# Side-chain preferences of a minibinder against S-ribosylhomocysteine lyase

A protein surface that mixes nonpolar and charged groups poses a double problem: a binder must cover the nonpolar atoms without stripping water from polar groups it cannot satisfy. The site examined on bacterial S-ribosylhomocysteine lyase was of this kind, with proline, methionine and tyrosine set among asparagine, glutamate and lysine on neighboring loops and helices.

Target sequence: MDKTMDKIASFTIDHLKLLPGIYVSRKDQAGDSLITTFDIRMTRPNYEPVLNTAEIHTIEHLGATYLRNHDSMKDHVIYFGPMGCRTGFYLLLSGDWNSADIVPLITGMFTFISGFEGEVPGACAKDCGNYLDMNLPMAKYVASKYLKEVLEGIDESRLIYPNA

Starting minibinder, 86 residues: QTTYDRLTTEEPEMFAAYPQNLRILYKGLGDFEHFAEQYEAIMAQVEAAGLESKDAKEQYKELSRGLKDVQKYIKKLEKKIAKASQ

The predicted pose of the binder on its target:
């Protein structure tokens, strides 16, 4: 019996047309819970440089800190982590959300990162598997760029996948 | 080679003696220098493939703007390093 394998949403998107933005990648039913997976795309795929591992790691730590301490959204946060292709992050939230719904959350997160001063949370040997692989100046630069070029005045061209 | 790579391989004892804030600035500078190199490499690939199409011309312009922006941040970091070294 030949069974077709389900494609994940990231494999069905024309990455040559994908702009940096906030997209719903998929929605999954897990028992009685709905889970929304967001594609937080920070660089234009195959068009401009990817993020380097040090700033990705820094954004992961600062972003997780922000999300896990958010007054109203912390209890919905399941996962925040980088894409293997180094062009953005995935955010998994419990609930039925659209991209526009989380623009304030993501704006707040990158505002926190862009203005952060001091030691990156969890950047020590006890709390992190590679604590030396951090770059706060670069993390702040790319966060500021995303805020200015993508999030300010964001519209549907950066909120809905180009094939939708 | 970035400035950071040169300092950490050729002058490791001198670099290790720098204050932590200065070492962080040099690591940032190195990563920005690498980012500039990535822009230059992609621009060379786009140019070699041909700048005849509207899409290729626009990509090259956007990459050039990105490179200039990164180069401005490199200058900013160099000034911070000079100040921190005084």
């Amino acid at each position: 019996m030949d069974k077709t394998m389900d494609k994940i949403a990231s494999f069905t998107i024309d990455h040559l047309k994908l702009l940096p933005g906030i997209y719903v990648s998929r929605k999954d039913q897990a028992g009685d819970s709905l889970i929304t997976t967001f594609d937080i795309r920070m660089t234009r795929p195959n068009y401009e440089p990817v993020l380097n591992t040090a700033e990705i790691h820094t954004i992961e730590h600062l972003g997780a800190t922000y999300l896990r301490n958010h007054d109203s959204m912390k209890d919905h946060v399941i996962y925040f982590g980088p894409m293997g292709c180094r062009t953005g992050f995935y955010l998994l939230l419990s609930g039925d959300w659209n991209s526009a719904d989380i623009v304030p959350l993501i704006t707040g997160m990158f505002t926190f990162i862009s203005g952060f001063e001091g030691e990156v949370p969890g950047a020590c040997a006890k709390d992190c598997g590679n604590y030396l692989d951090m770059n706060l100046p670069m993390a702040k630069y790319v966060a500021s760029k995303y805020l200015k070029e993508v999030l300010e005045g964001i519209d549907e061209s950066r909120l809905i996948y180009p094939n939708a | 080679q970035t400035t950071y790579d040169r300092l950490t391989t050729e002058e490791p004892e001198m670099f290790a003696a720098y204050p932590q804030n200065l070492r962080i600035l040099y690591k940032g500078l190195g990563d920005f220098e690498h980012f500039a190199e990535q822009y230059e490499a992609i621009m060379a690939q786009v140019e070699a493939a041909g700048l005849e199409s509207k899409d290729a011309k626009e990509q090259y312009k956007e990459l050039s703007r990105g490179l200039k922006d990164v180069q401005k941040y490199i200058k900013k970091l160099e000034k911070k390093i000079a100040k921190a070294s005084q």

In the starting complex, binder helix 3 ran from target Asn135, Pro137 and Met138 to the loop bearing Pro49, while helix 4 met target Tyr47, Glu48 and Tyr141. Each mutant was built from, and compared with, the best design so far, called the baseline. All structures and changes in binding came from computational prediction, not from experiment.

## Helix 4 beside target Tyr47

Mutation of binder glutamate 62 to tyrosine raised the predicted affinity. The glutamate had rested against target Tyr47 and hydrogen-bonded to it. The tyrosine lay against target Tyr47 and Glu48 and reached Lys145 and Glu149 with hydrogen bonds. A neutral ring with a polar tip probably suited this partly acidic patch better than another negative charge. This mutant became the baseline.

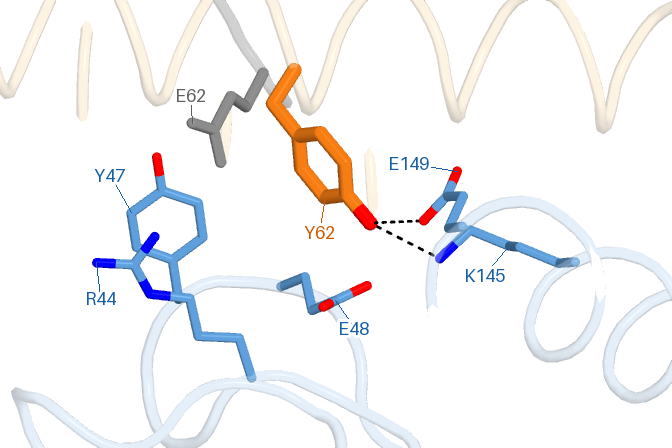
Binder glutamate 62 to tyrosine, with the old side chain in gray, the new one in orange, and target Arg44, Tyr47, Glu48, Lys145 and Glu149 in blue. Throughout, dashed lines are the polar contacts of just the one model drawn; a bond that most other predictions lack is treated as absent in the text.

A mutant combining tyrosine 62 to asparagine with leucine 77 to methionine, both in helix 4, ranked worse and was set aside. Asn62 hydrogen-bonded to target Tyr47 but no longer reached Glu48, Lys145 or Glu149. Met77 touched target Pro137 as the leucine had, while binder Asp31 lost its packing against target Asn135. The shorter residue at 62 seemed the likelier cause, although the mutations were not separated.

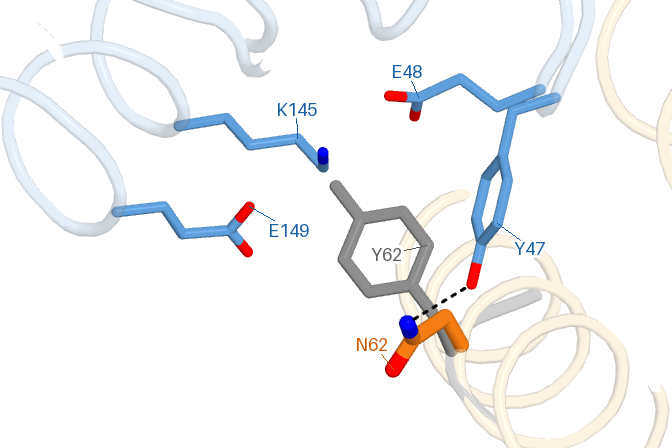
Binder tyrosine 62 to asparagine, with target Tyr47, Glu48, Lys145 and Glu149.

Changing glutamate 58 to methionine had a strongly negative predicted effect. This helix 4 glutamate had only grazed target Tyr47, yet the mutant could not be placed reliably on the target. So slight a contact did not explain the loss, and Glu58 was retained.

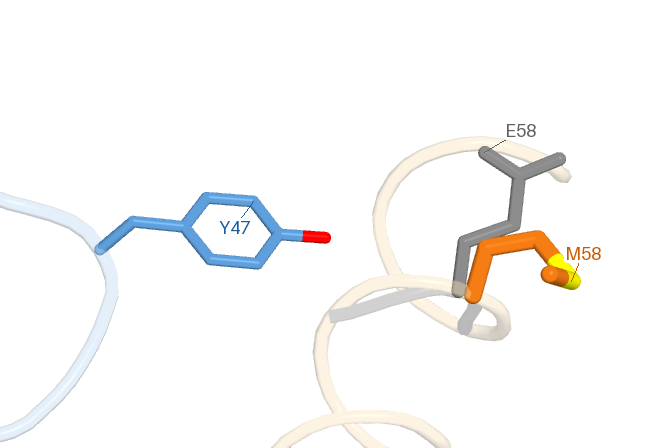
Binder glutamate 58 to methionine, superimposed on the baseline pose beside target Tyr47.

## Helix 3 over target Pro49 and Met138

With phenylalanine 35 to leucine and tyrosine 39 to leucine, the binder was predicted to bind more tightly. Both helix 3 positions kept their partners, Leu35 covering target Pro49 and Met138 and Leu39 covering Pro49, although binder Asp69 stopped packing against target Tyr141. Leucine favors helices and may have fitted around the proline more easily than the aromatic rings did, but this mutant alone could not apportion the gain. Both mutations entered the baseline.

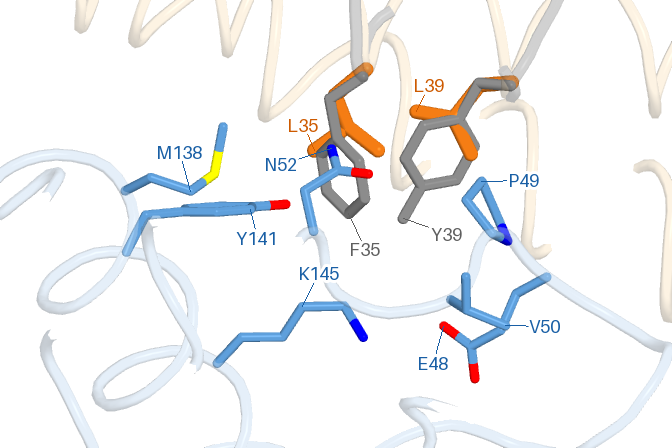
Binder phenylalanine 35 to leucine and tyrosine 39 to leucine, with target residues including Pro49, Met138 and Tyr141.

## The target loop from Tyr47 to Pro49

Predicted affinity fell on mutation of glutamine 59 to phenylalanine in helix 4. The glutamine had lain against target Tyr47, held by hydrogen bonds involving the backbone of each residue. The mutant adopted a different pose, with Phe59 against target Arg26, Thr37 and Tyr90. A phenyl ring cannot reproduce the hydrogen bonding of an amide, which may have released the helix from the loop.

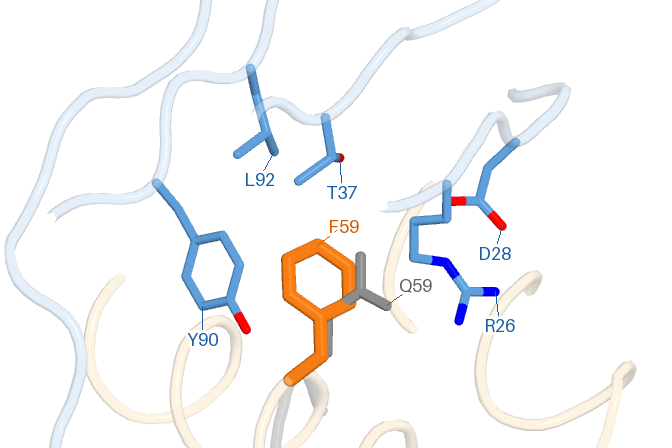
Binder glutamine 59 to phenylalanine, with the baseline binder superimposed on the new pose near target Arg26, Thr37 and Tyr90.

At the same position, glutamine 59 to leucine ranked far worse. No dependable arrangement of the complex emerged, so the new contacts could not be read. Since aromatic and aliphatic replacements had both fared poorly, the amide's bond to the backbone of target Tyr47 appeared important, and Gln59 stayed.

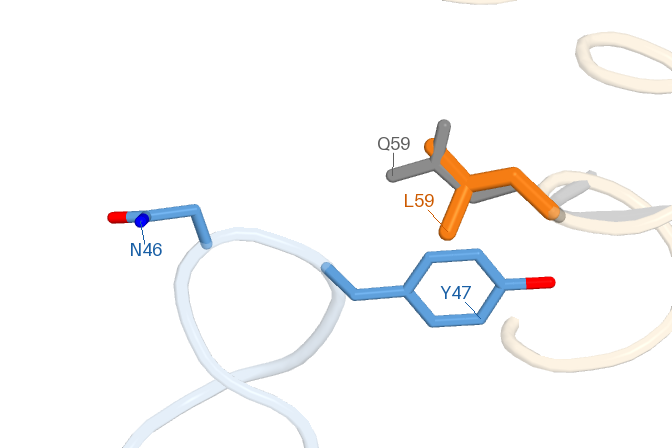
Binder glutamine 59 to leucine, superimposed on the baseline pose beside target Asn46 and Tyr47.

The helix 3 mutant glutamine 38 to leucine was predicted to bind much more weakly. Gln38 had leaned on target Pro49, whereas Leu38 found no lasting partner. The binder shifted, and its Ile42 lost contact with target Glu48. Greater hydrophobicity near the proline was thus no general advantage, perhaps because position 38 lay partly in water. The baseline kept its glutamine.

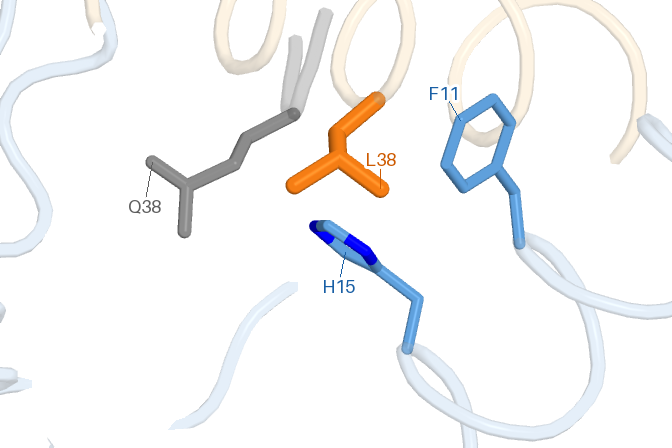
Binder glutamine 38 to leucine, with the baseline binder superimposed on the new pose near target Phe11 and His15.

One helical turn along, isoleucine 42 to arginine lowered the predicted affinity sharply. Isoleucine had covered target Glu48 and Pro49, but arginine touched only Glu48. A new salt bridge between binder Lys27 and target Asp133 did not compensate. Compact nonpolar cover for the proline apparently mattered more than a positive charge near the glutamate, and the mutation was dropped.

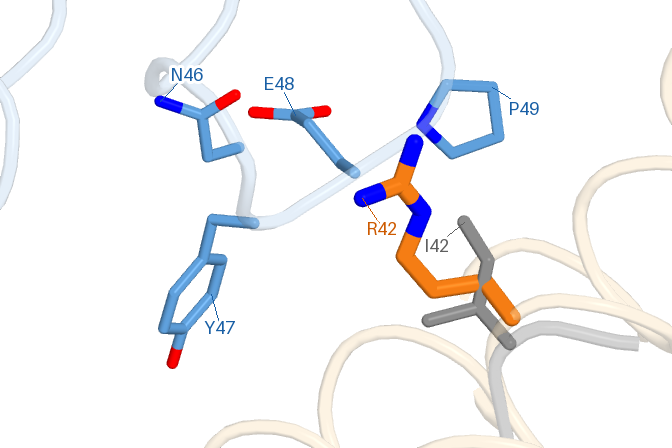
Binder isoleucine 42 to arginine, with target Asn46, Tyr47, Glu48 and Pro49.

## The middle and amino-terminal end of helix 3

Leucine 35 to methionine left the predicted affinity essentially unchanged. Methionine met the same target residues, Pro49 and Met138, and binder Asp69 regained its packing against target Tyr141. The position seemed to accept either nonpolar side chain of moderate size, and Leu35 remained in the baseline.

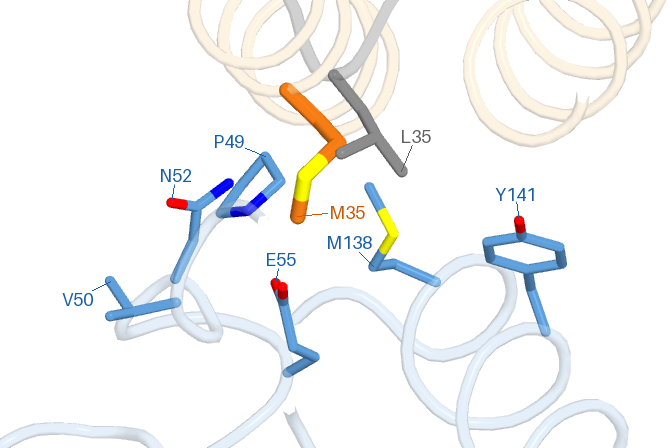
Binder leucine 35 to methionine, with target residues including Pro49, Met138 and Tyr141.

The predicted effect of pairing glutamine 20 to isoleucine with leucine 39 to tyrosine was negative. Neither residue at position 20 made a persistent target contact. Tyr39 lay against target Pro49 as leucine had, and binder Asp69 again settled against target Tyr141. These contacts offered no clear reason for the decline, and the pair was not kept.

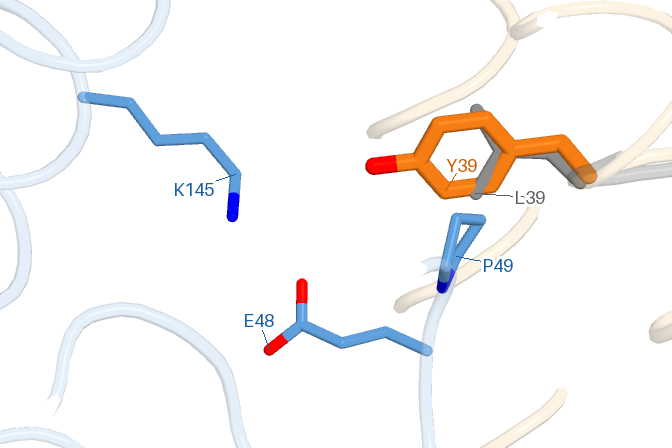
Binder leucine 39 to tyrosine, with target Glu48, Pro49 and Lys145.

Alone, glutamine 20 to isoleucine ranked about level with the baseline and was not adopted. Position 20 still lacked a stable partner, although binder Asp31 no longer sat close to the like charge of target Glu55. This neutral result pointed to Tyr39 as the cause of the preceding decline, suggesting that leucine fitted better against target Pro49.

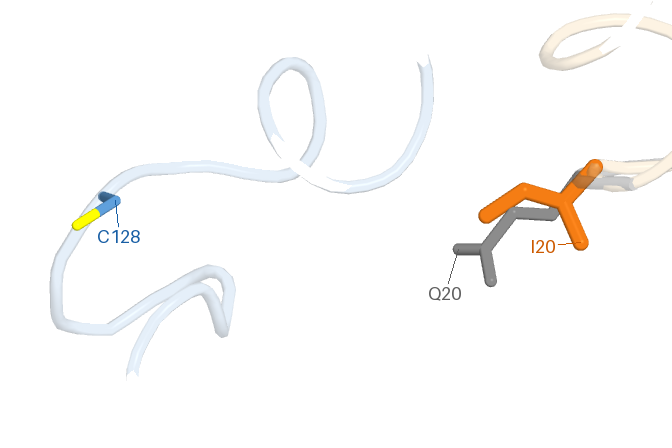
Binder glutamine 20 to isoleucine, with target Cys128.

When lysine 27 to glutamine was combined with leucine 39 to asparagine, predicted affinity fell steeply, and the baseline stood. Lys27 had brushed target Ala54 and Asn135; Gln27 added equally faint contacts with target Leu132, Asp133 and Met134. Asn39 still touched target Pro49, but a small polar amide is a poor partner for a nonpolar ring and is less favorable in a helix. That could explain the loss, though a contribution from position 27 could not be excluded.

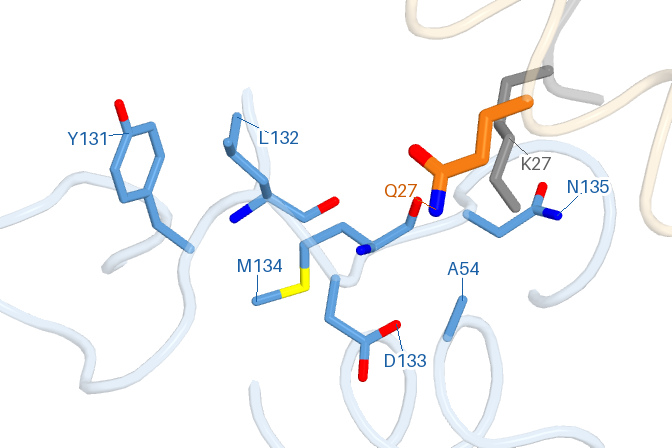
Binder lysine 27 to glutamine, with target Ala54 and the loop from Tyr131 to Asn135.

## Helix 4 near target Tyr47, Lys145 and Glu149

The mutant carrying tyrosine 62 to phenylalanine was predicted to bind more weakly. Its ring still lay against target Tyr47 and Glu48, but the hydrogen bonds to Lys145 and Glu149 disappeared, as did the packing against Glu149. Because the side chains differ only by a hydroxyl, that group probably supplied part of tyrosine's advantage.

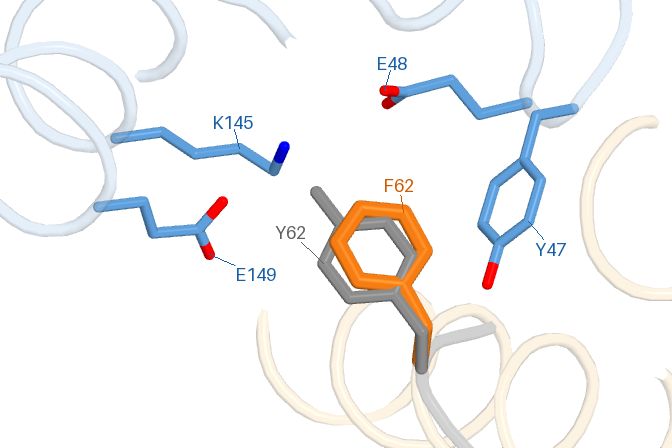
Binder tyrosine 62 to phenylalanine, with target Tyr47, Glu48, Lys145 and Glu149.

Glutamate 58 to aspartate had a roughly neutral predicted effect and was not carried forward. Both acids made only glancing contact with target Tyr47. Set beside the methionine mutant, this suggested that charge or polarity mattered more here than length, for reasons the contacts did not reveal.

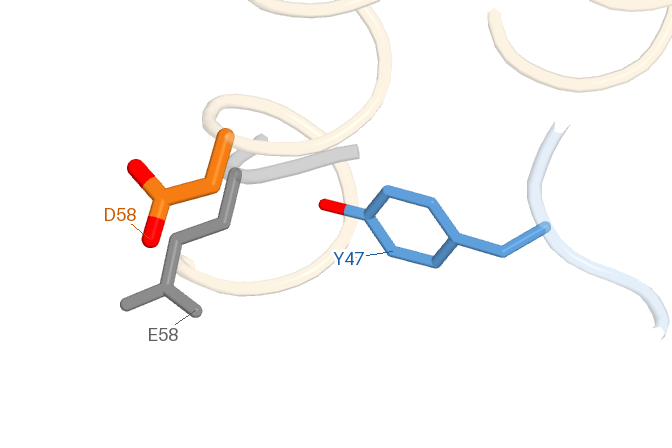
Binder glutamate 58 to aspartate, with target Tyr47.

Reverting tyrosine 62 to glutamate produced a mutant that ranked far worse. Glutamate recovered its hydrogen bond to target Tyr47 but gave up Glu48, Lys145 and Glu149. The result agreed with the idea that both ring and hydroxyl contributed, and that an acid was poorly suited near the target's glutamates. Tyr62 was retained.

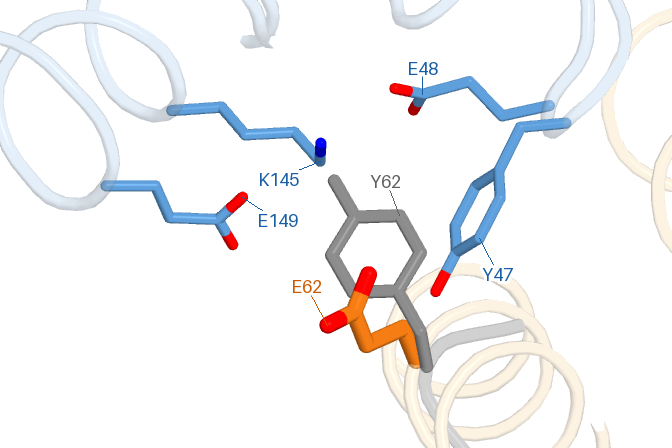
Binder tyrosine 62 to glutamate, with target Tyr47, Glu48, Lys145 and Glu149.

## Helix 3 against target Asn135 and Pro137

On mutation of glycine 28 to glutamine, predicted affinity rose substantially. Glycine had scarcely reached target Asn135, whereas Gln28 lay against Asn135 and Pro137 and hydrogen-bonded to Asn135 through its own backbone. Binder Asp31 moved its packing from target Asn135 to Met138 and was no longer close to the negative charge of target Glu55. Binder Asp69 also regained target Tyr141, while binder Tyr62 lost target Glu48. Glutamine probably filled vacant space, and replacing a flexible glycine may have steadied the helix. This mutant became the baseline.

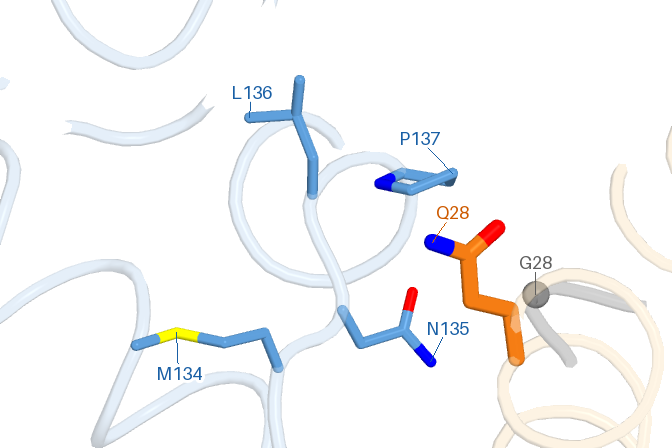
Binder glycine 28 to glutamine, with target Met134, Asn135, Leu136 and Pro137.

Arginine 23 to alanine together with glutamine 28 to arginine had a strongly negative predicted effect, and neither was kept. Binder Arg23 had held no consistent target contact, while Gln28 had engaged target Asn135 and Pro137. A longer, charged residue at 28 may have disrupted that fit, but the mutant yielded no trustworthy pose, and neither mutation was examined alone.

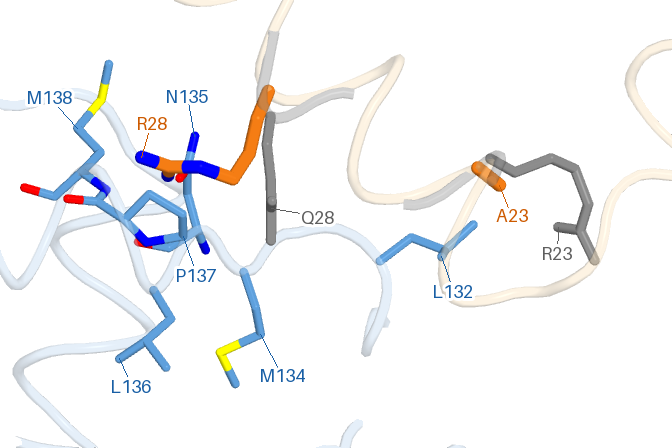
Binder glutamine 28 to arginine and arginine 23 to alanine, superimposed on the baseline pose near target Leu132, Asn135 and Pro137.

Phenylalanine 32 to methionine lowered the predicted affinity. The ring had spanned target Pro137, Met138 and Tyr141, of which methionine retained only Met138. Binder Asp31 and Asp69 lost their packing against target Met138 and Tyr141, respectively. Contacts gained by binder Ile24, Tyr62 and Leu77, with target Tyr131, Glu48 and Pro137 in that order, did not make up the difference. A broad, rigid ring seemed to cover this patch better than a flexible chain, and Phe32 stayed.

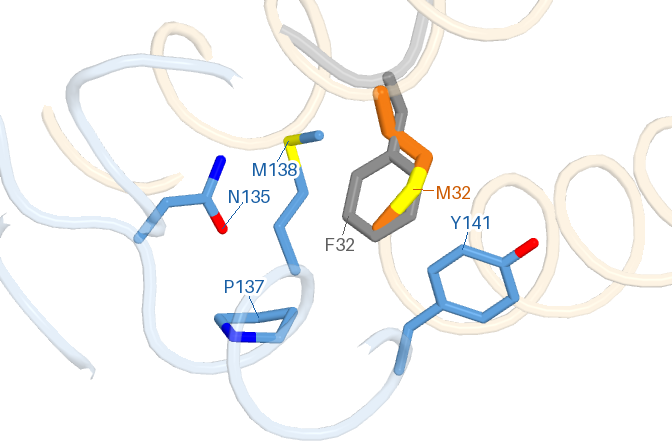
Binder phenylalanine 32 to methionine, with target Asn135, Pro137, Met138 and Tyr141.

## The interface as a whole

The best design carried glycine 28 to glutamine, phenylalanine 35 to leucine, tyrosine 39 to leucine and glutamate 62 to tyrosine. It ranked far better than the start, and its interface was predicted with confidence.

Final sequence: QTTYDRLTTEEPEMFAAYPQNLRILYKQLGDFEHLAEQLEAIMAQVEAAGLESKDAKEQYKYLSRGLKDVQKYIKKLEKKIAKASQ

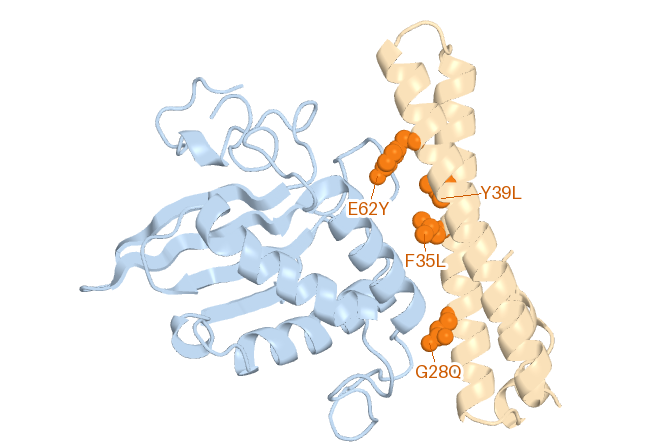
The final complex, with the target in pale blue, the binder in pale orange, and side chains that differ from the start as orange spheres.

The predictions favored a nonpolar face on binder helix 3: an aromatic ring at 32 across target Pro137, Met138 and Tyr141, and, around target Pro49, leucine or methionine at 35, leucine at 39 and isoleucine at 42. Around this face they favored neutral polar residues, namely glutamine at 28 against target Asn135 and Pro137, glutamine at 38 beside target Pro49, glutamine at 59 bonded to the backbone of target Tyr47, and tyrosine at 62 reaching target Lys145 and Glu149. Either acid served at 58. Binder Leu63 against target Glu48, and binder Asp69, Val70 and Tyr73 against target Tyr141, completed the interface but were never varied.

The predictions disfavored nonpolar replacements at binder positions 38, 58 and 59, glycine at 28, methionine at 32, tyrosine at 39, arginine at 42, and loss of the hydroxyl or ring at 62. Arginine at 28 and asparagine at 39 also appeared unfavorable, though only on the evidence of double mutants.